Q: The target is a phage protein, or possibly one domain of it, with this sequence: MKTLHGRCIRRWKLRFKDICDSKVSSYFRKRDLKGFCRESGVITADAMIEDMAFNNAKFDFDGEYHGWSPEFSKFFDENREKYITEAHLFLNEEATNDEIDDLIEEEISNWN

The starting design is an 80-residue minibinder: MKKSRSERVKERLAALQRRRLSKFYVRVRKAIEEGDEDSQEVKDIYEFLKLNRDFFEKAVKDDPEGWELLEELFKILESL

What is the site like?

A: It is mostly helical. Binder helix 1 lies along target F36, E39 and I43, while helix 2 meets target F16, F28 and the V24–S25 loop. All structures and outcomes here are computed, not measured.

Q: Can R19P, D44T, K61I and D62S together be regarded as beneficial?

A: No, they are predicted to be highly detrimental, with no reliable pose. Binder D44 originally hydrogen-bonds to target S25, while the other three only graze the target. Threonine may lose that bonding, and proline may distort helix 1.

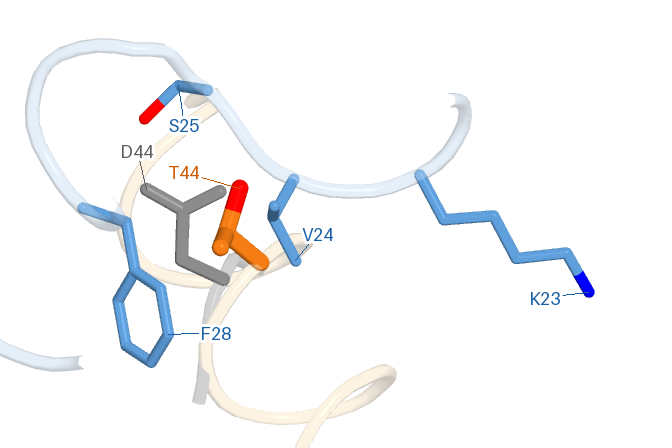
D44T near target V24, S25 and F28, with the old side chain gray, the new orange and target residues blue. These views use one predicted model apiece and draw its polar contacts as dashes; the text follows the consensus of the predictions, so the two can differ.

Q: Is F48Y an improvement on the running best?

A: No, it is predicted to be roughly equal, so the start stays. Either ring rests against target C20, F28 and L33, suggesting that the hydroxyl fits but adds little.

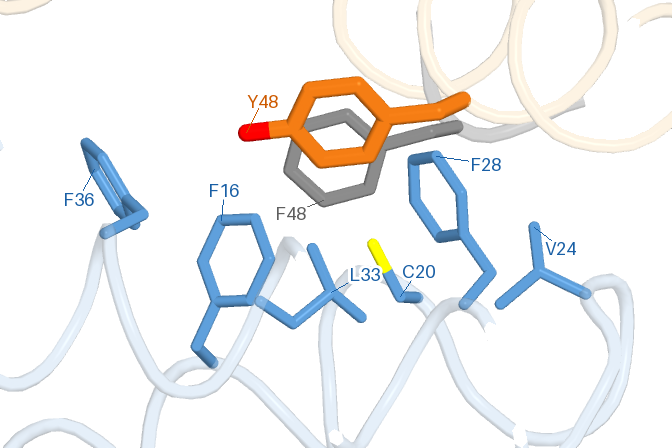
F48Y among target C20, F28 and L33.

Q: Would a candidate with R5N, R12Y, L16H and I45Y be preferred?

A: No, the start is expected to bind far better. Binder R5 and R12 originally meet acidic target D51 and E50, so removing their charges may hurt. Without a dependable pose, the cause stays uncertain.

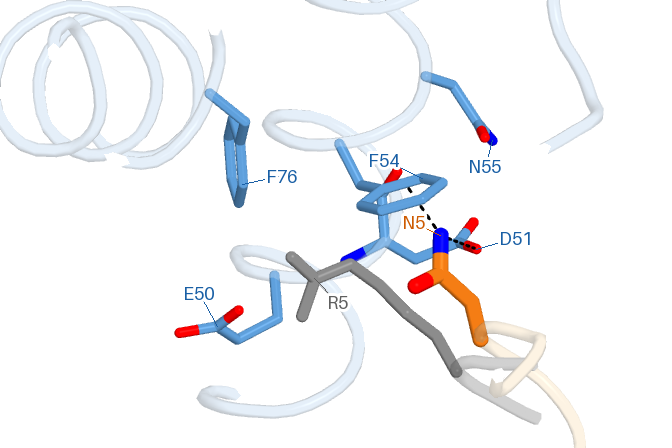
R5N near target E50, D51 and F54.

Q: How does R20M compare with the running best?

A: It probably outperforms it in predicted binding, and is carried forward. Methionine gives up arginine's salt bridge to target E39 and hydrogen bond to target G35, but still lies against target F36. A nonpolar chain seems to suit that aromatic neighbor better.

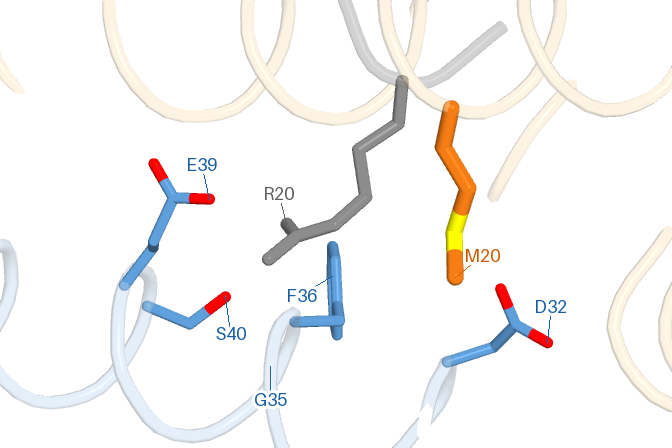
R20M beside target G35, F36 and E39.

Q: What's K2L likely to do to binding?

A: Likely nothing, by the prediction, so it is not kept. Binder position 2 loses contact with target W68 and binder M1 takes over, suggesting an adaptable tail.

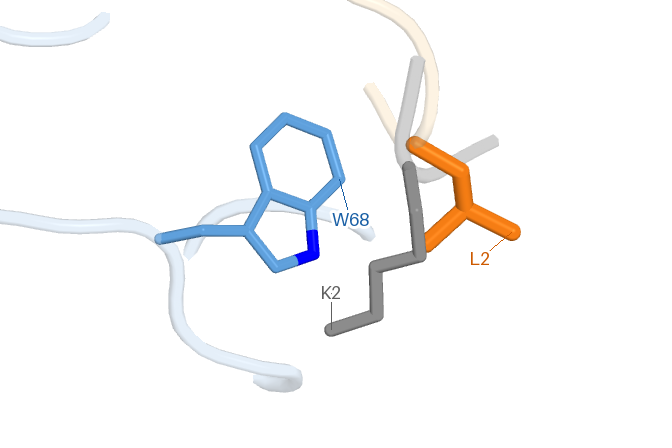
K2L near target W68.

Q: Can R12M with F24Y be considered beneficial?

A: No, the pair is modelled as strongly detrimental. Binder M12 still touches target I43 but cannot keep arginine's salt bridge to target D46. Binder Y24 retains the contact with target F28. Either the lost charge or the added hydroxyl could be responsible.

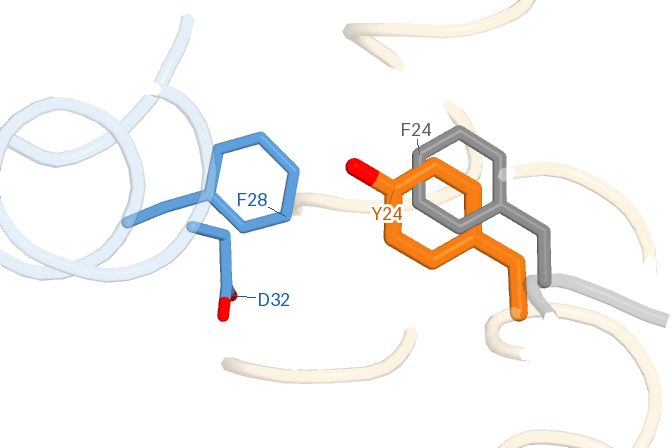
F24Y beside target F28 and D32.

Q: Does R19K with F24Y improve on the running best?

A: No, it is a large predicted step backward. Binder R19 forms a salt bridge with target E39, which lysine hardly reaches. Binder Y24 again meets target F28. Its presence in both poor pairs makes it suspect, though neither isolates it.

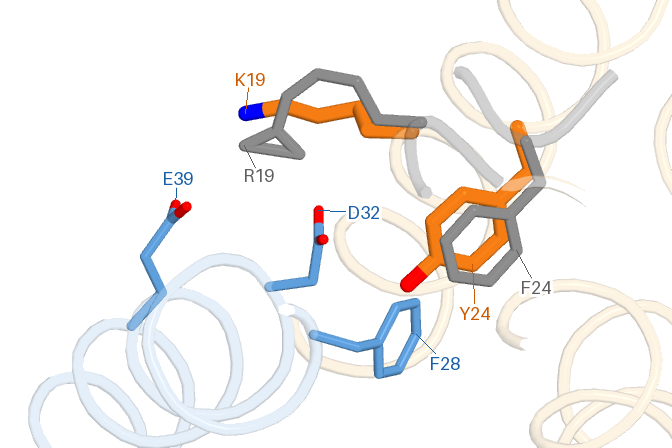
F24Y and R19K with target F28, D32 and E39.

Q: Would K10M with L16F be preferred?

A: No, the running best is predicted to bind better. Binder M10 adds contact with target W111, but binder F16 loses target S40, and binder V9 and L13 lose target I43 and W12, respectively. The bulkier ring may unsettle helix 1.

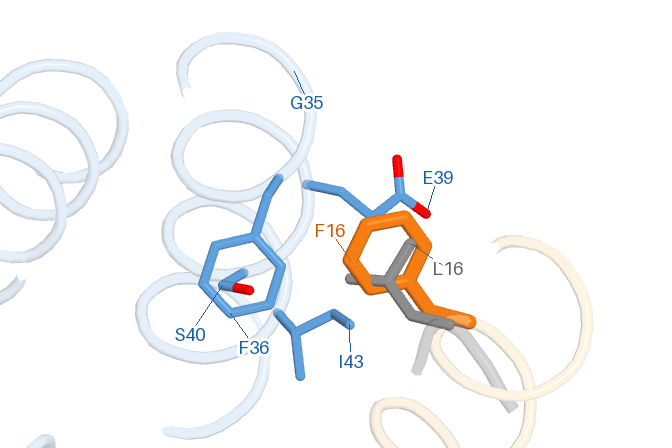
L16F near target F36, E39 and S40.

Q: How do K2A, R5K, L13Q and E47F together affect the binder?

A: This candidate is expected to underperform by a wide margin. Binder A2 loses target W68, and binder K5 lacks arginine's salt bridge to target D51. Binder Q13 leaves target W12 and hydrogen-bonds to target S40, perhaps a poor trade for nonpolar packing. Binder position 47 stays peripheral.

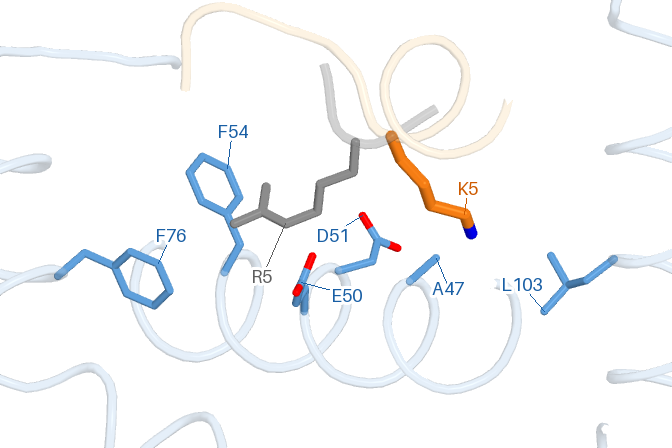
R5K near target E50 and D51.

Q: What are R5Y, Q17L, M20L and F55M likely to do to binding?

A: Likely enhance it, according to the prediction, and all four join the running best. Binder Y5 replaces the salt bridge to target D51 with a hydrogen bond, and binder L20 stays against target F36. Binder L17 and M55 both reach target W111. Covering that ring may help, but no single change can take the credit.

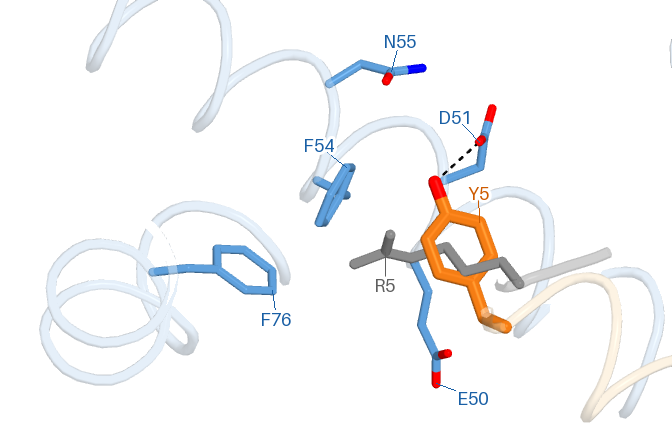
R5Y beside target E50, D51 and F54.

Q: Can R19Y, R27E, F48W and N52F be counted as beneficial?

A: No, they are computed to be very detrimental. Salt bridges to target E39 and D32 disappear, and binder W48 loses target F16 and C20. Binder E27 pairs with target R31 and binder F52 gains packing, apparently without compensating.

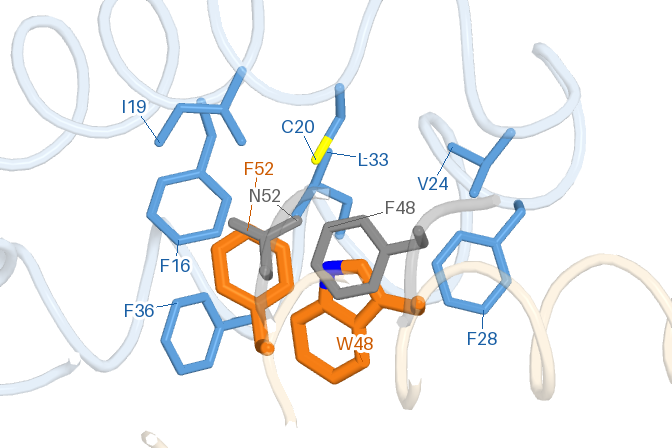
F48W and N52F among target F16, I19, C20 and F28.

Q: Is D44E with F48I an improvement?

A: No, it is predicted to be a major step backward. Binder E44 loses the hydrogen bonds to target S25, and binder I48 leaves the pocket of target F16, C20, F28 and L33. Keeping the charge at one position and hydrophobicity at the other seems insufficient without the shapes.

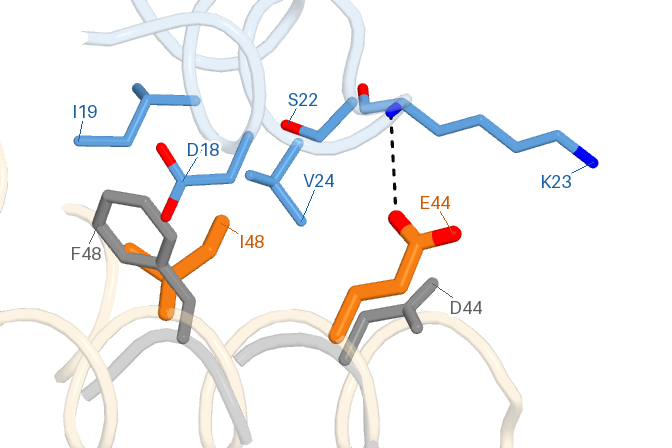
D44E and F48I near target D18 and V24, with the old binder laid onto the new pose.

Q: Would L17V, R27Y, K58F and A59M be preferred?

A: No, the running best is expected to bind far better, and this candidate has no trustworthy pose. Binder L17, K58 and A59 all border target W111, where resized side chains may fit poorly. Tyrosine also cannot keep binder R27's salt bridge to target D32.

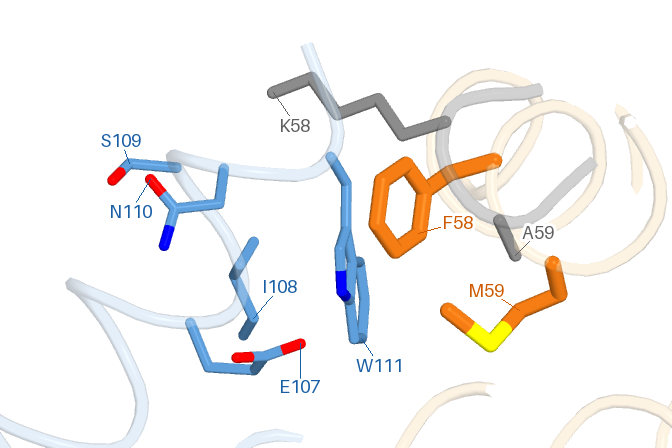
K58F and A59M near target N110 and W111.

Q: How does reverting with M55F compare?

A: It probably matches the running best in predicted binding, so M55 stays. Both side chains touch target F16 and I108, with phenylalanine exchanging target W111 for F36. This suggests the earlier gain does not depend on F55M.

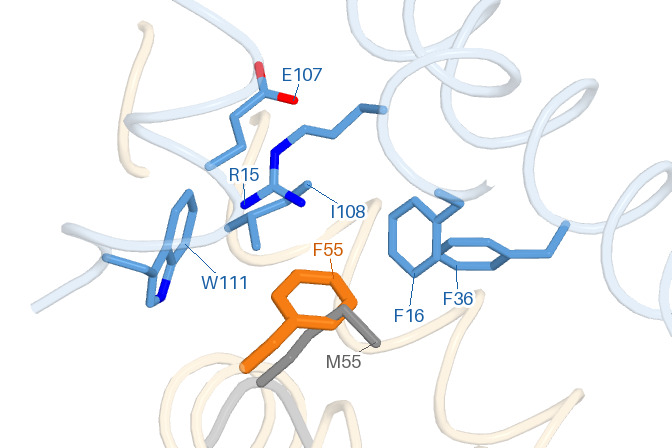
M55F among target F16, F36, I108 and W111.

Q: What are L13F and K58N likely to do?

A: They are predicted to enhance binding, and both are carried forward. Binder L13 touches target S40, I43, E107 and W111, whereas phenylalanine settles against aromatic target W12 and F36. Binder N58 trades lysine's contact with target W111 for hydrogen bonds to target S109, N110 and N112. Ring packing, polar bonding or both could explain the gain.

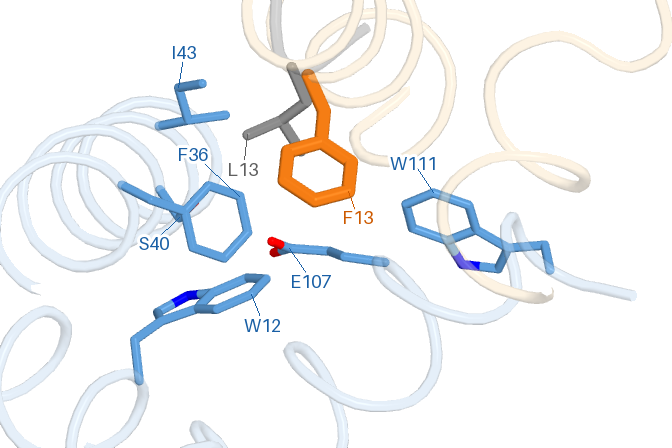
L13F among target W12, F36 and W111.

Q: Can M1R, F24S, R27E and D44E be regarded as beneficial?

A: No, they are predicted to be severely detrimental, leaving no credible pose. Plausible costs are removing the ring against target F28, placing an acid near target D32 and disturbing the hydrogen bonds to target S25.

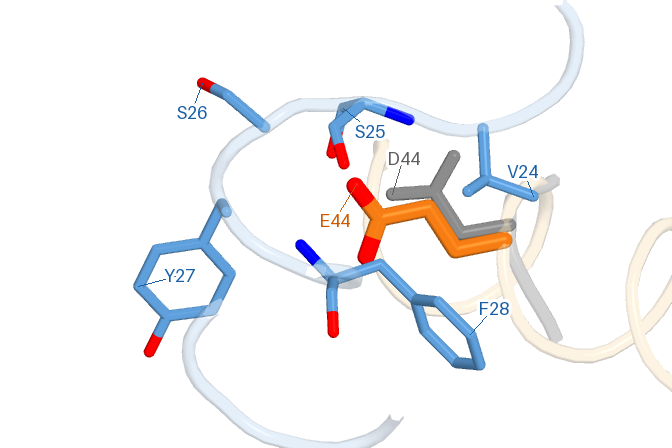
D44E near target S25 and F28, with the variant laid onto the earlier design's pose.

Q: Do R12D, Q40G, F48Y and N52Y improve on the running best?

A: No, the modelled result is a large step backward. Binder D12 loses the salt bridge to target D46, and binder G40 loses target S25. Binder Y48 keeps only target F28, while binder Y52 takes up target F16, I19 and C20. Since F48Y alone is tolerated in the start, the tyrosines may be competing for space.

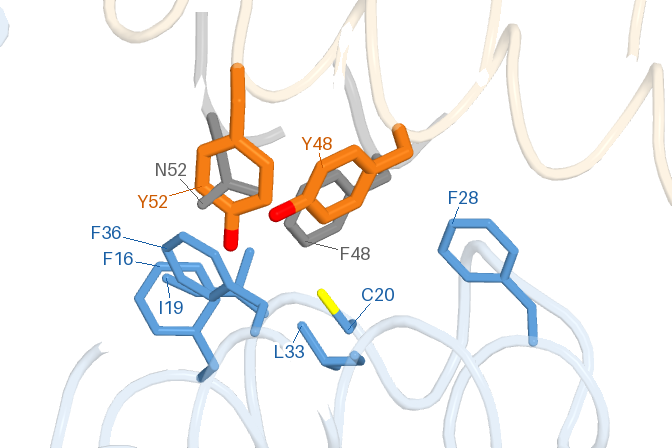
F48Y and N52Y among target F16, C20 and F28.

Q: Would D44Y alone be preferred?

A: No, the running best is predicted to bind far better. Tyrosine touches target K23 and V24, but the hydrogen bonds to target S25 vanish and the pose shifts. The short aspartate appears to hold the binder in register with this loop.

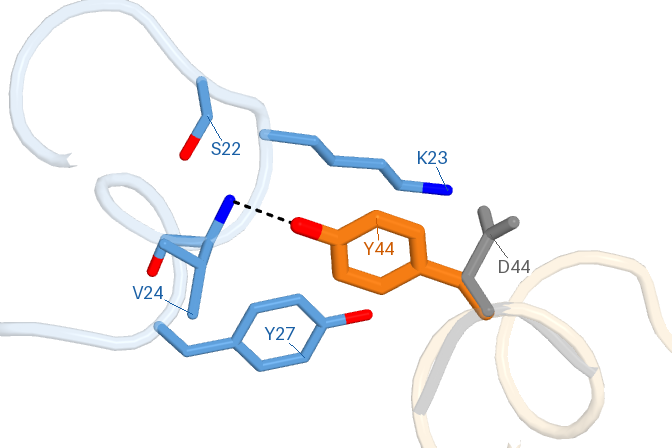
D44Y near target K23 and V24, with the old binder laid onto the new pose.

Q: How do S6T, R8K, F13E and N58E compare with the running best?

A: They are expected to underperform it greatly. Binder T6 loses target W111, binder K8 loses the salt bridge to target E50, and binder E58 loses asparagine's hydrogen bonds. Binder E13 leaves target W12 and F36 and sits near target E107, where like charges probably repel.

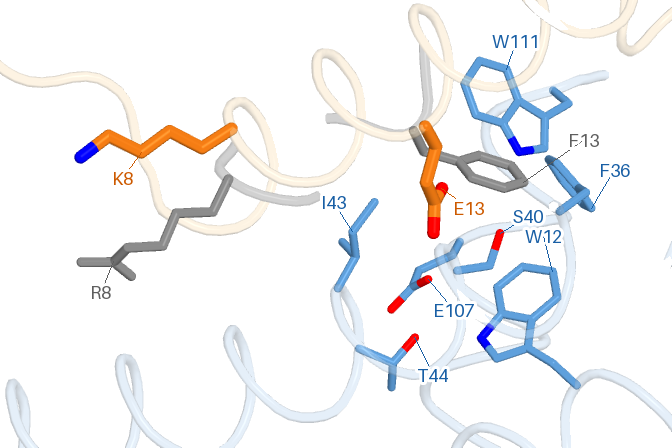
F13E and R8K, with target W12, F36 and E107.

Q: Which design is best overall?

A: The one carrying R5Y, L13F, Q17L, R20L, F55M and K58N. It ranks far above the start, with a confidently predicted interface.

Its sequence is: MKKSYSERVKERFAALLRRLLSKFYVRVRKAIEEGDEDSQEVKDIYEFLKLNRDMFENAVKDDPEGWELLEELFKILESL

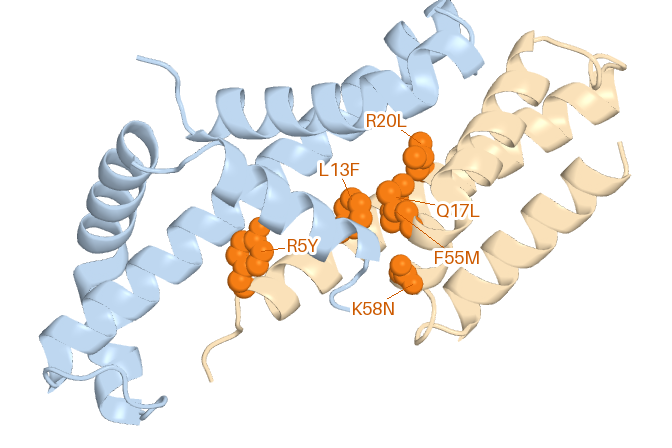
The final complex, with the target pale blue, the binder pale orange and side chains that differ from the start as orange spheres.

Q: What does this target want from a binder?

A: On binder helix 2, the predictions favor a short hydrogen-bonding acid, D44, at target S25, and a phenylalanine-sized ring at 48 against target C20, F28 and L33. Binder position 55 accepts methionine or phenylalanine.

On helix 1, they favor a nonpolar side chain over arginine at 20. Binder F13 and L17 against target F36, Y5 near target D51, and N58 bonding to the target's tail also belong to the favored design, though each is supported only as part of a group. Binder arginines at 8, 12, 19 and 27 complement target E50, D46, E39 and D32.

The clearest thing to avoid is a bulky replacement for binder D44. With less certainty, the predictions also disfavor replacing those arginines, altering binder F24, making position 13 polar or acidic, and enlarging positions 48 and 52 together.